# Fitting a minibinder around a tryptophan on HisH

A tryptophan sits on a strand of bacterial HisH, a subunit of imidazole glycerol phosphate synthase, with a phenylalanine and a tyrosine nearby. This aromatic patch is the site for a 93-residue minibinder. All the structures and binding effects described here are computed, and none is measured.

The target: MMIAIIDYNSGNVGSVKNAVERLGFECIVTANAKMILEAEKVIFPGQGRAGSSMEQMKATGLDKVIKSIKNPFLGICLGMQLLSDFSEEDSTKGLSVIEGSVERLDVDLKVPHIGWNKVSLRKIDPLMKGVQDGSFFYFAHSYYFKAKLQNEVAVTNYGRCFASVVHKDNFYGVQFHPEKSGSSGEQLLNNFLNL

The starting binder: NSRPQVKKDGDVLVLKLASVVVKYDKKTRKVRGYLQDEDGNLTLKLEKQMAASATSDEVKAEMANQAINLLLEYFGDKYEDLFKDVFEELQKY

The binder presents two helices. On the first, D57, E58 and A61 meet the target's F136, N65 hydrogen-bonds to the backbone of its W116, and L72 rests on its I114. The second contributes F83, K84, F87 and E88. Each variant is compared with the parent sequence, meaning the best design up to that point.

## A61→S

What does a hydroxyl do at the binder's A61, on the first helix? A61→S is a much poorer predicted binder. Alanine's methyl group lies against the target's F136, whereas the serine variant has no reliably modelled pose. A polar group may be costly in this nonpolar spot, though there are no new contacts to confirm it.

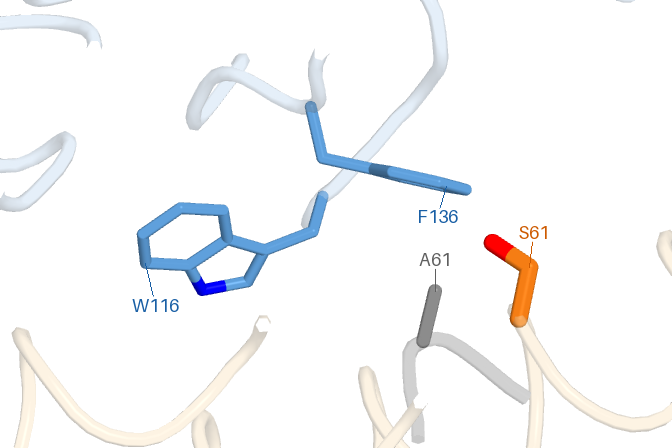
A61→S near the target's W116 and F136, with the old side chain gray, the new one orange and target residues blue. Only one of the repeated predictions is pictured each time, with dashes for its possible hydrogen bonds; the description keeps to bonds found in a majority of the models.

## E58→M

Can methionine stand in for E58 on the same helix? The substitution gives a poorer predicted binder. Glutamate touches the target's F136 and forms a salt bridge with its K118. Methionine keeps the ring contact but loses K118, which suggests that the charge pair is useful.

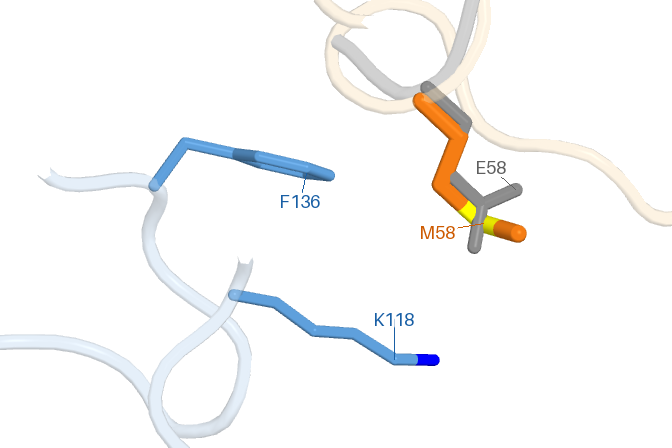
E58→M with the target's K118 and F136.

## F83→I

How does isoleucine fare in place of F83, on the second helix? F83→I is a poorer predicted binder. Phenylalanine spans the target's I114 and Y138, while the shorter isoleucine reaches only Y138.

Elsewhere, the binder's I68 gains contact with Y138, its E80 pairs with the target's K180, and its K84 comes close to the like-charged target residue R22. The lost reach and that repulsion may outweigh the gains.

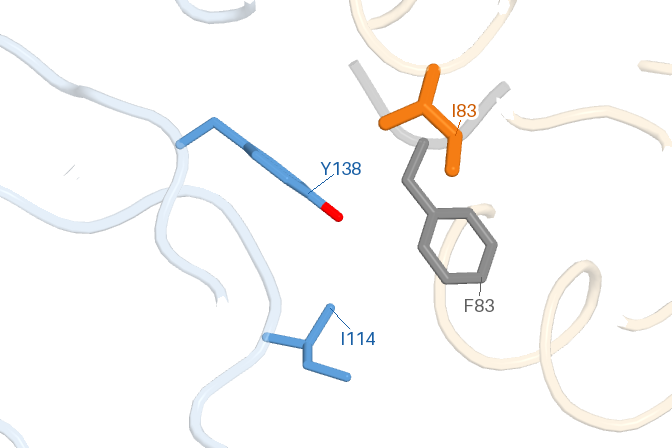
F83→I with the target's I114 and Y138.

## F87→L

What happens when F87, a turn further along, becomes leucine? The result is a far poorer predicted binder. Phenylalanine lies against both W116 and F136 on the target, but leucine holds only W116. Being hydrophobic is apparently not enough here.

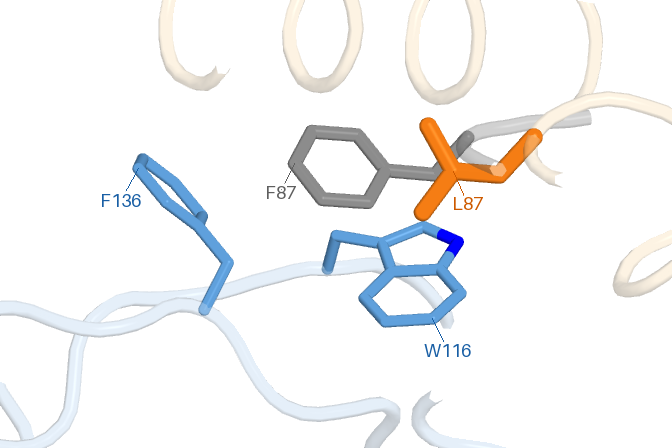
F87→L with the target's W116 and F136.

## I68→R

How does arginine do at I68, on the first helix? It makes a much poorer predicted binder. Isoleucine only grazes the target's I114, G115, W116 and Y138, and the arginine variant cannot be placed with confidence. A long, charged side chain plausibly fits badly over this largely nonpolar surface.

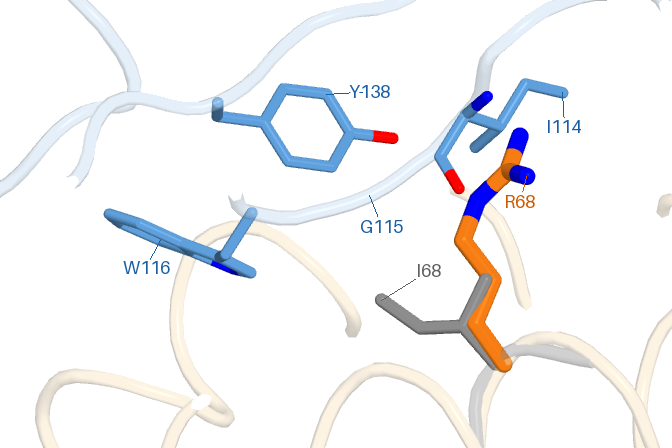
I68→R, laid onto the earlier design's pose, with the target's I114, G115, W116 and Y138.

## A61→M

What about a larger nonpolar residue at the binder's position 61? A61→M is a far poorer predicted binder. Methionine keeps alanine's contact with the target's F136 and adds W116, but the binder's E58 loses its hold on F136. Together with the serine result, this suggests a tight space suited to something both small and nonpolar.

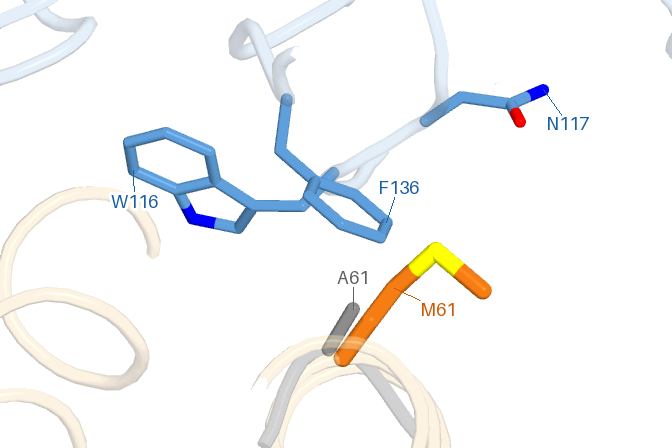
A61→M with the target's W116, N117 and F136.

## K84→S

What follows from shortening K84, on the second helix, to serine? This variant is a better predicted binder, and it becomes the parent sequence. Lysine lies against the target's K180, putting positive charges side by side. Serine still touches K180 and also meets Y138, so the gain may reflect less repulsion and a closer fit.

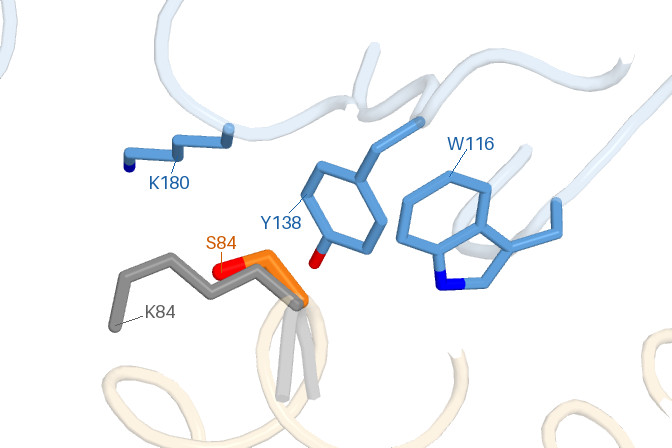
K84→S with the target's W116, Y138 and K180.

## F87→I

With S84 in place, how does isoleucine serve at the binder's position 87? F87→I is a much poorer predicted binder. Like leucine, it keeps the target's W116 and loses F136, as though it lacks the reach and flat face to cover both.

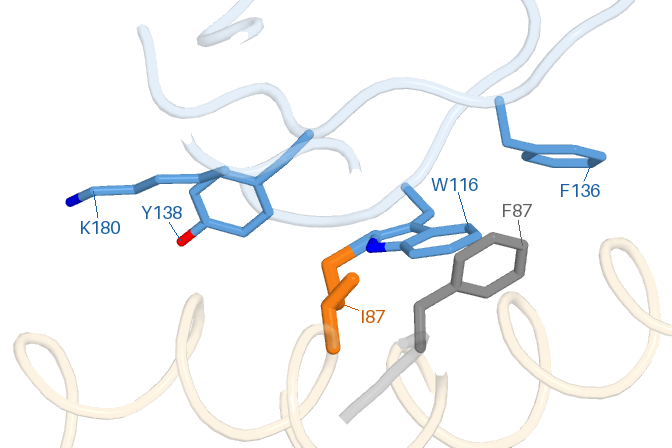
F87→I with the target's W116, F136, Y138 and K180.

## E58→Q

Can glutamine, glutamate's neutral counterpart, replace the binder's E58? E58→Q comes out as a poorer predicted binder. It stays against the target's F136, but the contact and salt bridge with K118 disappear. Since neither methionine nor this close match in shape makes up the loss, the negative charge is probably what counts.

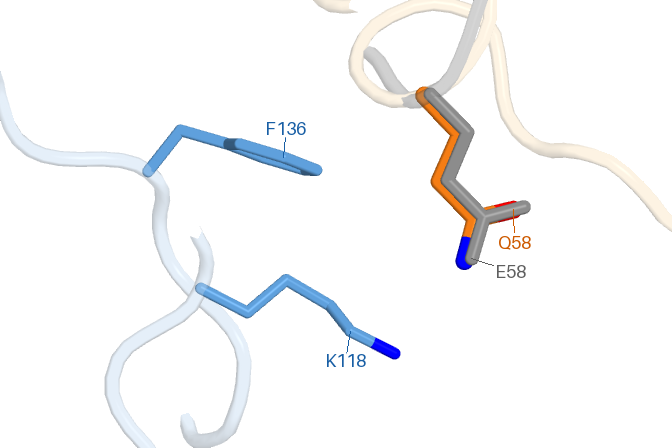
E58→Q with the target's K118 and F136.

## F87→E

What does an acidic side chain do in place of the binder's F87? A far poorer predicted binder results. Glutamate touches the target's W116 but gives up F136, and it brings a charge into an aromatic patch that probably compensates poorly for lost water.

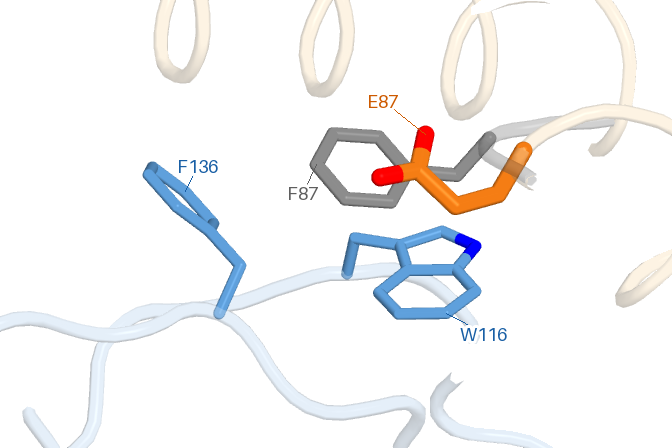
F87→E with the target's W116 and F136.

## E88→I

How does isoleucine compare with E88 on the second helix? E88→I is a better predicted binder and joins S84 in the parent sequence. Glutamate rests on the target's loop residue G182 and hydrogen-bonds to its backbone. Isoleucine cannot make that bond, but it keeps the G182 contact and adds W116. Nonpolar packing on the tryptophan seems worth more than a hydrogen bond for which water can compete.

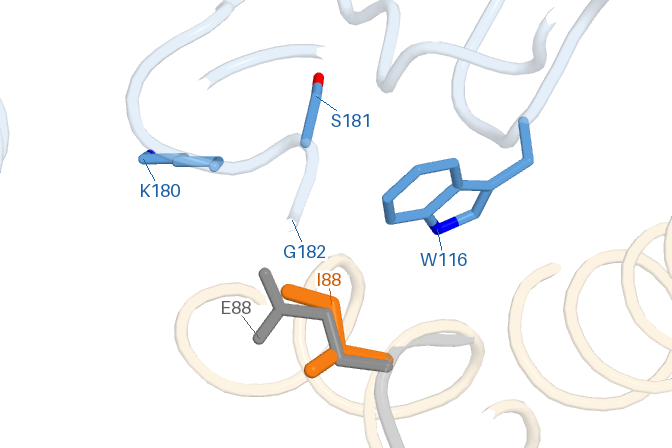
E88→I with the target's W116, K180, S181 and G182.

## S84→P

What does proline change at the binder's position 84? S84→P is about equally good as a predicted binder, and serine stays. Both residues touch the target's Y138 and K180. The hydroxyl therefore looks dispensable, and being compact and uncharged may be what matters.

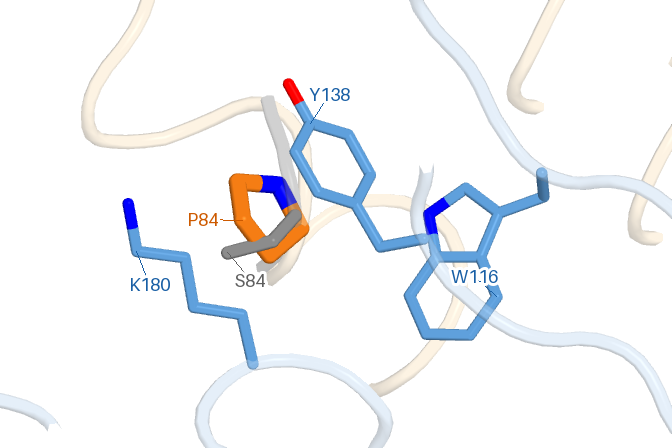
S84→P with the target's W116, Y138 and K180.

## F87→I beside I88

Does isoleucine at position 87 behave differently now that its neighbour is I88? F87→I is again a much poorer predicted binder. It retains the target's W116 and loses F136. In addition, the binder's S84 parts from Y138, and I88 from W116 and G182, suggesting that the ring helps seat this stretch of helix.

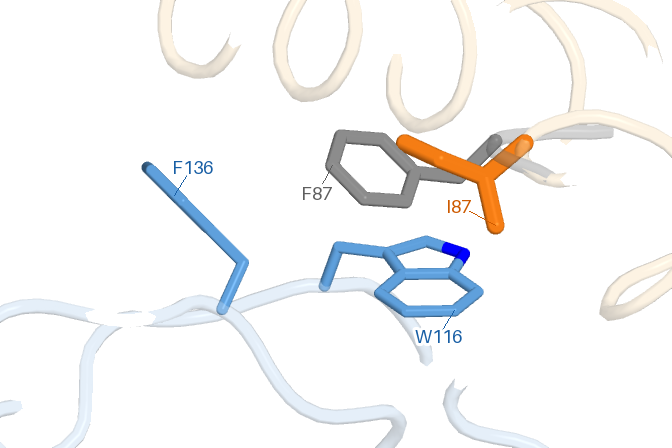
F87→I with the target's W116 and F136.

## D57→N

What if D57, on the first helix, loses its charge? D57→N is neither a better nor a poorer predicted binder to any clear degree, so aspartate remains. Both side chains lean on the target's F136. Unlike E58, D57 has no salt bridge to lose, which may explain the tolerance.

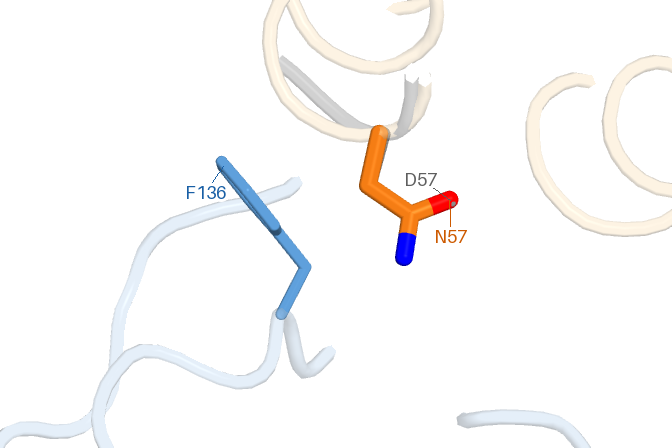
D57→N with the target's F136.

## F87→Y

How does tyrosine do in place of the binder's F87? As a predicted binder, F87→Y is roughly level with the parent sequence, which keeps its phenylalanine. Tyrosine preserves the contacts with both W116 and F136 on the target. The aromatic ring appears to be the essential feature, with the hydroxyl making little difference.

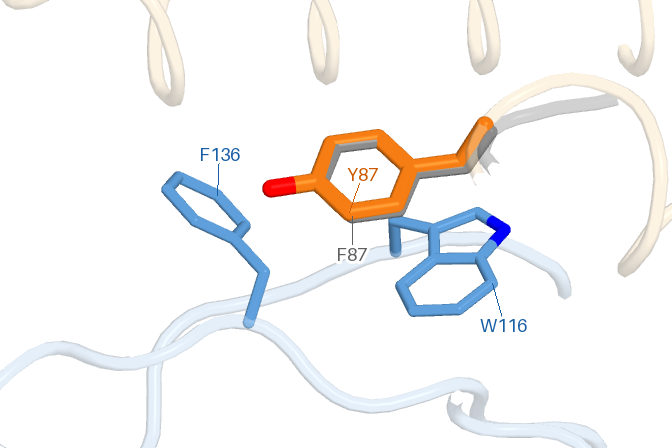
F87→Y with the target's W116 and F136.

## What HisH wants from a binder

The best design carries K84→S and E88→I. It is a far better predicted binder than the starting sequence, and its interface is modelled with confidence.

The final sequence: NSRPQVKKDGDVLVLKLASVVVKYDKKTRKVRGYLQDEDGNLTLKLEKQMAASATSDEVKAEMANQAINLLLEYFGDKYEDLFSDVFIELQKY

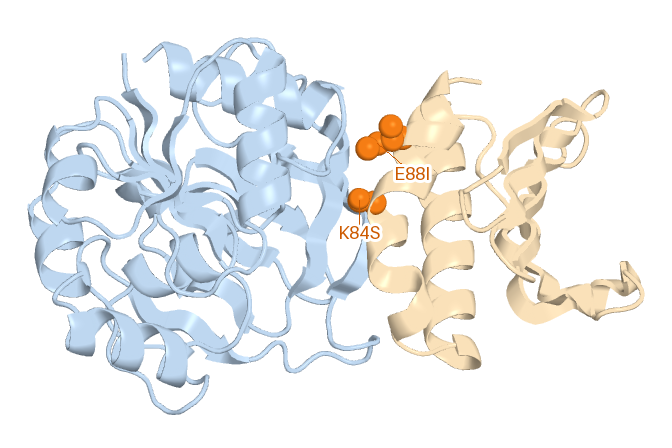
The whole final complex, with the target pale blue, the binder pale orange and side chains that differ from the start as orange spheres.

On the binder's second helix, the predictions favor phenylalanine or tyrosine at 87, bridging the target's W116 and F136, and phenylalanine at 83, spanning I114 and Y138. They also favor a compact, neutral residue at 84 beside the target's K180, and nonpolar isoleucine at 88 against W116 and G182.

On the first helix, they favor alanine at 61 against F136, glutamate at 58 to pair with K118, and isoleucine over arginine at 68 near I114. Position 57 accepts aspartate or asparagine. N65 keeps its backbone hydrogen bond to W116 and L72 its contact with I114, though neither is tested by substitution.

The predictions argue against losing the rings at 83 and 87, neutralizing E58, adding bulk or polarity at 61, burying charge in the aromatic patch, and placing a lysine next to the target's K180.